The target is transcription-repair coupling factor, or possibly one domain of it: MSYTYLTAQQLAEKIQYDARTIRNQMKDSIFIEGVHYIRPFGGRKILFVWERIETEMLKFTGLSMDALQ

The starting binder was a nanobody of 124 residues: QVQLVESGGGSVQAGGSLRLSCAASGSLSDLKALAWFRQAPGKGREGVAVIFGKPYYRDAVKGRFTISQDNAKNTLYLQMNSLKPEDTAMYYCAAIKELNFLSGRPGTGAYDYWGQGTQVTVSS

A model of the two together, with the target as the first chain:
């Protein structure tokens, strides 16, 4: 399966959140490295995995997980 | 504060169609998510469709139901086609004003505004 990788700013536009909130609060509390985001070069650069974050959004908004099983 | 009022429910035979409307007192375009939920007797309230950037649907209704919004009329719609008896439920319009993934309140607890519900009954 091919994943869509987003910067914090690109993700912020898709989920209607502030990029600073994504980087500073959500990344370390809700999102898990290796699942929802990666460090492709081991440094400061972070890419978010859209399909994994989309799954979290669907759970949060109350849709059944039937489509993801 | 936003008030939501559903309309368009009723009785229909299987295979029929209904269009639900949800009129809002405030701007729908300022809301972060717009959704339809449903609750059958003796069951929990379940999400049917949500607009969050784009429309999403539960599997049981995909291809049969269409969620849409008309910002000029400030109204959320649910077009329900090919209705089945298992679609019988009270249907609720709901909206999220502020997303808070950090709160840990997913599902119905994430929604700030709810309508009173409109009954949909599908007979075989």
């Amino acid at each position: 399966m091919s994943y869509t990788y987003l910067t914090a700013q690109q993700l912020a536009e898709k989920i209607q959140y502030d990029a600073r909130t994504i980087r500073n609060q959500m990344k370390d509390s809700i999102f898990i490295e290796g699942v929802h985001y990666i460090r492709p070069f081991g440094g400061r650069k972070i890419l978010f995995v859209w399909e994994r974050i989309e799954t979290e959004m669907l759970k949060f908004t109350g849709l059944s997980m039937d489509a993801l099983q | 504060q936003v008030q939501l009022v559903e309309s368009g429910g009723g009785s229909v035979q299987a295979g029929g169609s209904l269009r639900l409307s949800c009129a809002a007192s405030g701007s729908l375009s300022d809301l972060k998510a717009l959704a339809w939920f449903r609750q059958a007797p003796g069951k929990g309230r379940e999400g049917v469709a949500v607009i969050f950037g784009k429309p999403y649907y539960r599997d049981a209704v995909k291809g049969r139901f269409t969620i849409s919004q008309d910002n000029a009329k400030n109204t959320l719609y649910l077009q329900m086609n090919s209705l089945k008896p298992e679609d019988t439920a009270m249907y609720y319009c709901a909206a999220i004003k502020e997303l808070n993934f950090l709160s840990g309140r997913p599902g119905t607890g994430a929604y700030d505004y709810w309508g009173q519900g409109t009954q949909v009954t599908v007979s075989s």

The site was partly helix and partly loop, taking in the target's K14 to Y17, a stretch from N24 to F31, and a largely hydrophobic segment from M57 to L63, with acidic E54 nearby. Numbering runs sequentially along each chain and follows no antibody scheme. All structures and binding effects described here were predicted by computation, and none was measured in a laboratory. Each round made one swap in the parent, the best binder so far.

The first round tried F52M in CDR2, and the predicted effect was neutral. The phenylalanine had rested against the target's I15 and M57, while methionine kept M57 and exchanged I15 for T61. A flexible hydrophobic side chain apparently served about as well as the ring. With nothing gained, the parent was kept.

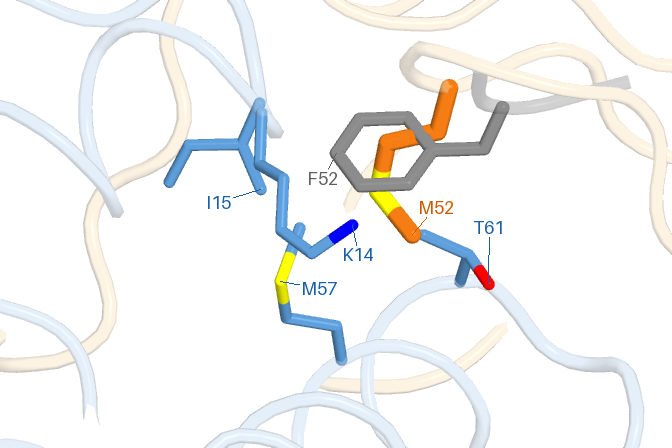
F52M is shown beside target K14, I15, M57 and T61, with the old side chain in gray, the new one in orange and the target's residues in blue. Each close-up shows one of several predicted models, with close polar atoms joined by dashes; the discussion ignores those that don't recur across predictions.

Y56R, also in CDR2, was predicted to be harmless, though no improvement. The tyrosine had hydrogen-bonded to the target's E54 and packed against both E54 and L58. Arginine could in principle pair with that glutamate, but the variant could not be placed reliably, so its contacts remained unknown. Tyrosine stayed.

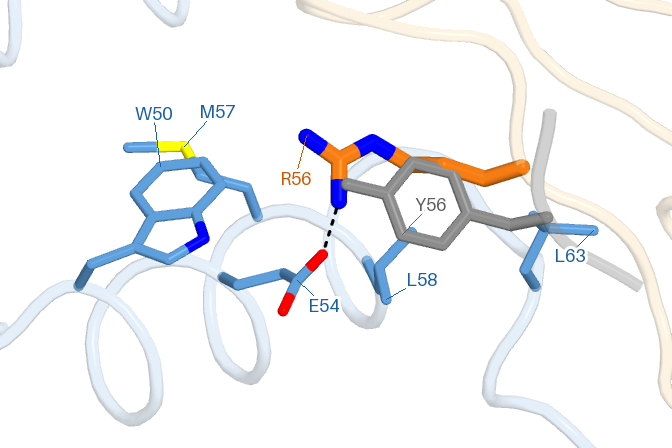
Y56R is shown with target W50, E54, M57, L58 and L63.

With K32A in CDR1, the modelled interface fared much as before. The lysine had leaned on the target's Q16, and the alanine variant gave no dependable pose. The outcome suggested that lysine's length and charge contributed little, but the swap was not adopted.

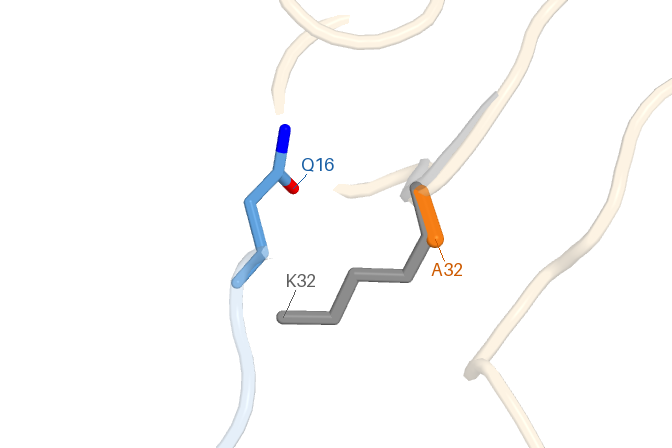
K32A is overlaid on the parent's pose near target Q16.

I96D, at the base of CDR3, was predicted to be harmful. The isoleucine had no consistent contact with the target, and the variant's placement was uncertain, so the contacts offered no explanation. A charge here may have disturbed the binder's own packing beneath the loop.

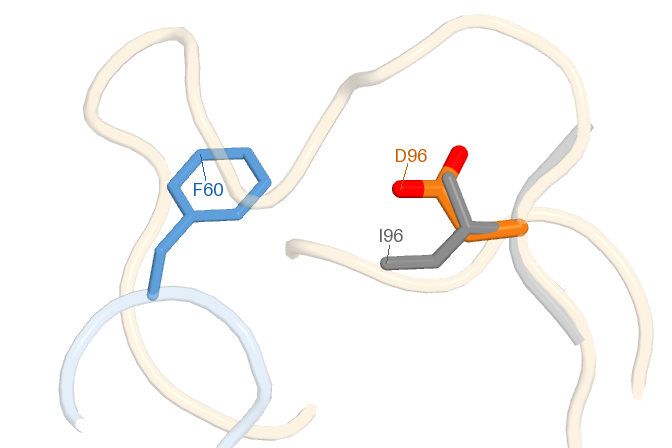
I96D is overlaid on the parent's pose near target F60.

At the same position, I96T also had a negative predicted effect, again without a trustworthy pose. Threonine is uncharged and branched like isoleucine, so charge alone could not account for both results. More plausibly, the loop needed hydrophobic bulk for support, and the parent kept I96.

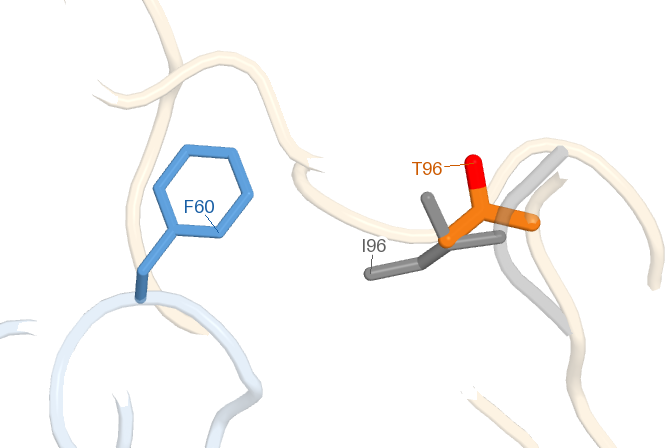
I96T is laid onto the parent's pose beside target F60.

Next came F101G in CDR3, and the modelled interface deteriorated. The ring had nestled among the target's M26, M57 and F60, a greasy group well suited to an aromatic partner. The variant's binding mode was unresolved, but glycine would be expected to leave that space empty and loosen the loop. It was discarded.

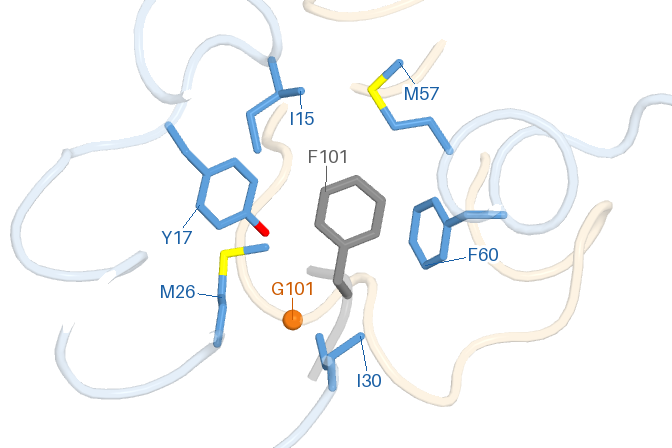
F101G is overlaid on the parent's pose among target I15, Y17, M26, I30, M57 and F60.

K54R in CDR2 made no appreciable predicted difference. The binder's lysine had only grazed the target's E54, whereas arginine formed a salt bridge with it. Such pairs often yield little because both charges must shed water to meet, which may be what happened here. Lysine was retained.

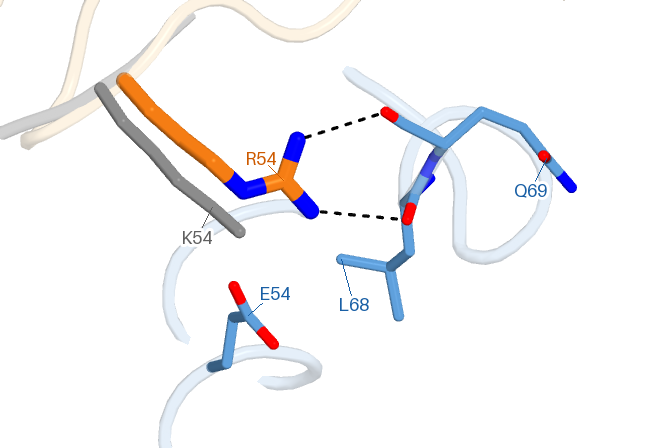
K54R is shown with target E54, L68 and Q69.

L99W in CDR3 had a large positive predicted effect. Leucine had packed against the target's Y17 and F60, with its backbone hydrogen-bonded to Y17. Tryptophan kept the packing, extended it to M57 and T61, and hydrogen-bonded to the backbone of I15, although the bond to Y17 dropped out. The indole seemed to suit this spot by offering both a broad hydrophobic face and an NH donor.

Its neighbours adjusted too. Binder F52 left target I15 for L58 and T61, binder F101 picked up I15, and binder D59 lost touch with target D66. This design became the parent.

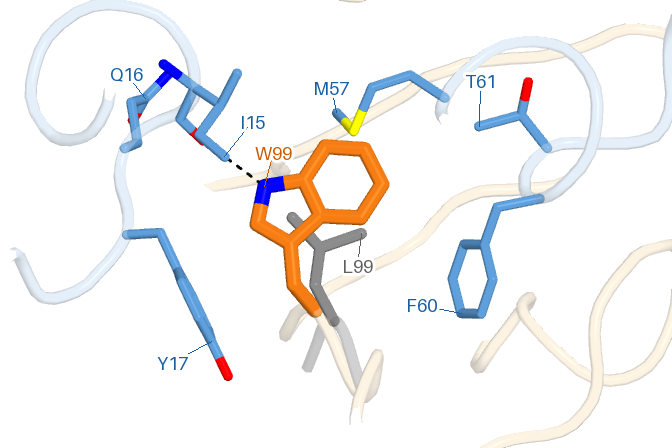
L99W is shown among target I15, Q16, Y17, M57, F60 and T61.

V50T in CDR2 left the modelled interface about level with the new parent's. Valine and threonine, which are nearly the same shape, both lay against the target's L63. The added hydroxyl brought no evident advantage, and valine remained.

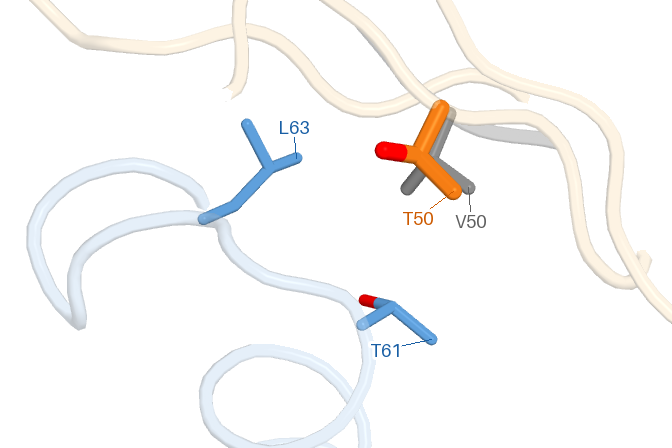
V50T is shown beside target T61 and L63.

After Y111N in CDR3, the modelled interface deteriorated sharply. The tyrosine had packed against the target's T61 while hydrogen-bonding to its backbone. No reliable pose emerged for asparagine, which can form hydrogen bonds but probably lacked the reach and ring surface to do both jobs. The swap was rejected.

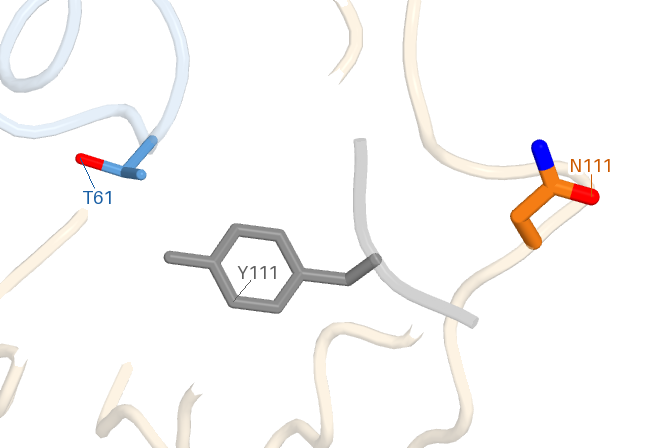
Y111N is overlaid on the parent's pose next to target T61.

K32P returned to CDR1 and was predicted to be helpful. Proline touched the target's Q16 just as lysine had, and the gains lay elsewhere. The backbone of binder S29 bonded to Q16, the backbone of binder W99 bonded to target Y17, and binder F101 made a main-chain hydrogen bond with target I30. Since alanine had changed little, removing lysine was an unlikely explanation, and proline may instead have held the loop in a favorable shape. The swap was carried forward alongside W99.

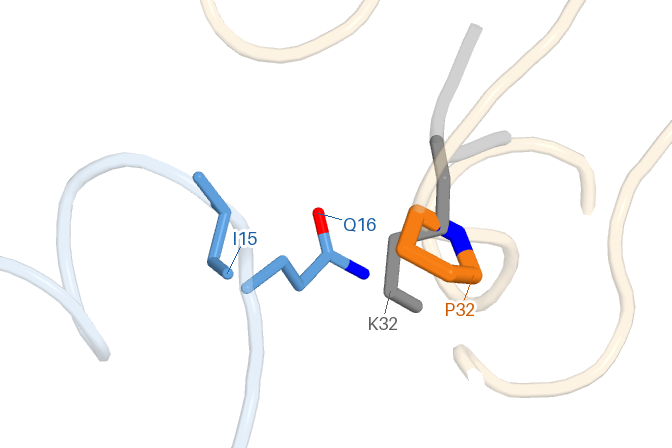
K32P is shown beside target I15 and Q16.

For G104R in CDR3, the predicted effect was negligible. Neither glycine nor arginine engaged the target consistently, suggesting that the position had room for a large side chain but no partner for it. The parent was unchanged.

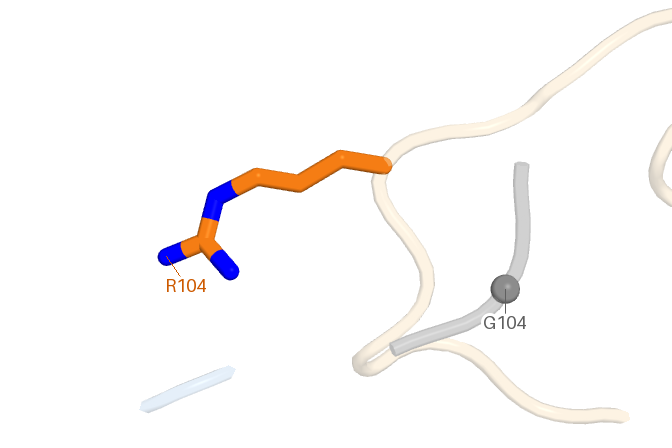
G104R is shown with the old binder laid onto the new pose and no target residue near enough to draw.

D59E in CDR2 was predicted to be neither helpful nor harmful. The aspartate had no lasting contact with the target in this parent, and lengthening it by a methylene did not create one. Aspartate stayed.

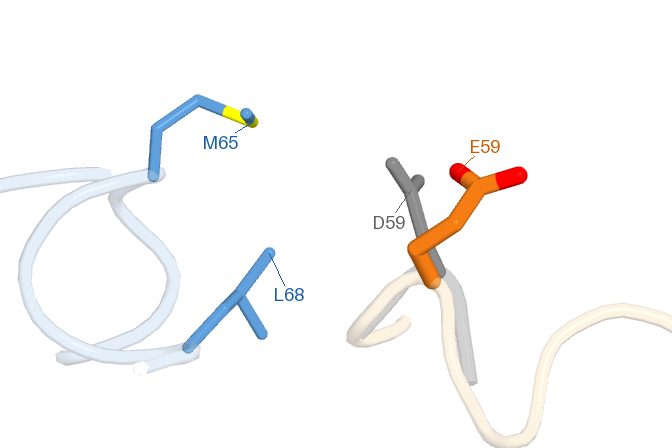
D59E is shown with target M65 and L68.

W99F in CDR3 was predicted to be very harmful. Phenylalanine still packed against the target's Y17, M57 and F60 and kept the backbone bond to Y17, but it lost the packing on I15 and T61 and the hydrogen bond to the I15 backbone. Binder S29 also let go of target Q16, binder F101 of I15, and binder K54 of a salt bridge it had by then formed with target E54. Taken with the leucine result, this implied that hydrophobic or aromatic character was not enough. Tryptophan's size and NH may both have mattered, and it was kept.

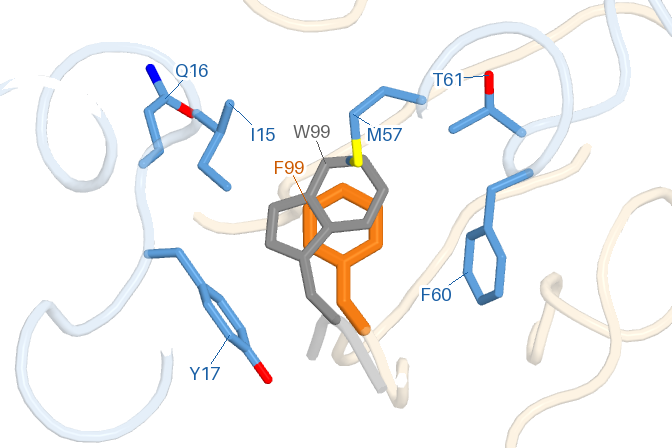
W99F is shown among target I15, Q16, Y17, M57, F60 and T61.

F52K in CDR2 had a strongly negative predicted effect. In this parent the ring lay across the target's M57, L58 and T61, while the lysine variant had no convincing placement. Methionine had been tolerated in the earlier background, so the likelier problem was putting a charge against a mostly nonpolar surface. Phenylalanine remained.

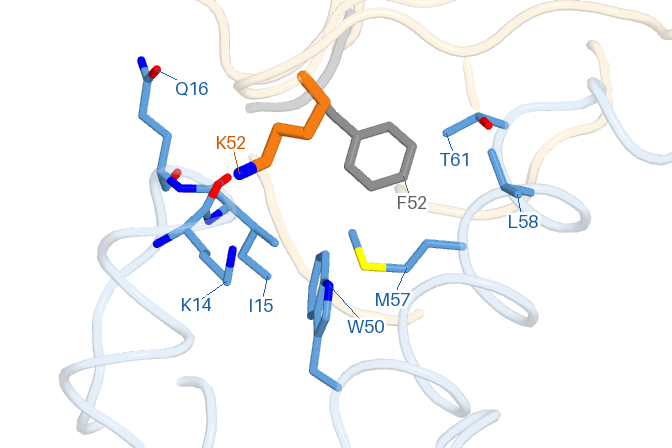
F52K is overlaid on the parent's pose among target K14, I15, Q16, W50, M57, L58 and T61.

With P32L in CDR1, the modelled interface deteriorated. Leucine still touched the target's Q16, but the backbone bonds from binder S29 to Q16 and from binder W99 to target Y17 disappeared, as did binder F52's contact with target T61. Those bonds had arrived with proline, which supported the idea that its value lay in shaping the backbone. Proline stayed.

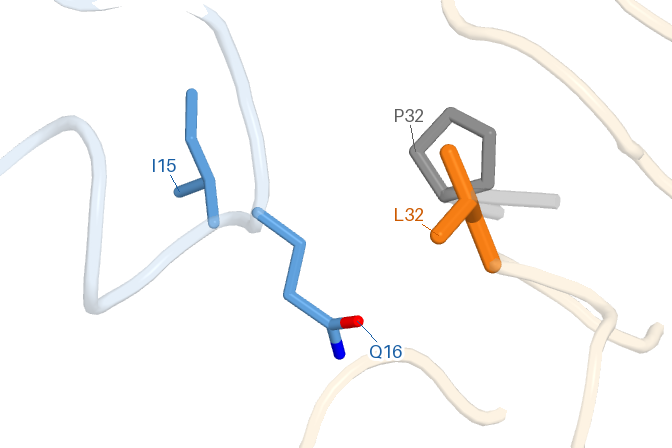
P32L is shown beside target I15 and Q16.

L102K in CDR3 improved the modelled interface. Leucine had packed against the target's Q25 and S29, and lysine preserved that packing while hydrogen-bonding to the backbone of target N24 and K27. Its hydrocarbon stem could apparently stand in for leucine, with its amino group reaching carbonyl oxygens on this polar stretch. The swap was accepted.

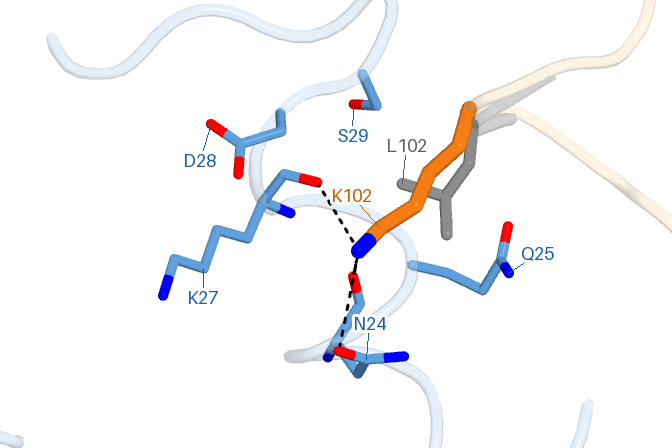
L102K is shown with target N24, Q25, K27, D28 and S29.

The best design overall carried K32P, L99W and L102K. It was predicted to be far better than the start, although confidence in its modelled interface was only moderate. Its sequence was: QVQLVESGGGSVQAGGSLRLSCAASGSLSDLPALAWFRQAPGKGREGVAVIFGKPYYRDAVKGRFTISQDNAKNTLYLQMNSLKPEDTAMYYCAAIKEWNFKSGRPGTGAYDYWGQGTQVTVSS

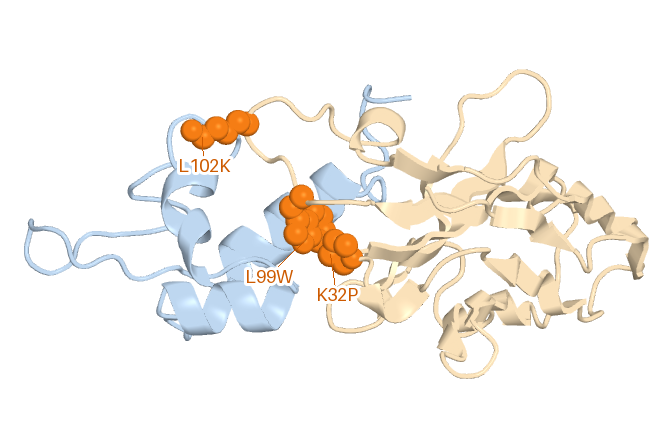
The whole final complex is shown with the target in pale blue, the binder in pale orange and the side chains that differ from the start as orange spheres.

For this target, the predictions favored large aromatic side chains over the patch formed by I15, Y17, M57, F60 and T61. On the binder, that meant tryptophan at 99 to cover the patch and bond to the target's I15 backbone, phenylalanine at 101 alongside it, and tyrosine at 111 to engage target T61. Position 52 needed a hydrophobic residue, with phenylalanine or methionine serving. Around that core, the predictions favored lysine at 102 to reach the target's backbone, and proline at 32 and isoleucine at 96, probably for their effects on the binder's loops.

The swaps tried at binder positions 50, 54, 56, 59 and 104 made little predicted difference, even when one added a salt bridge. The changes the predictions argued against were shrinking the aromatics at 99, 101 or 111, putting a charge at 52, making 96 polar, and giving up the proline at 32.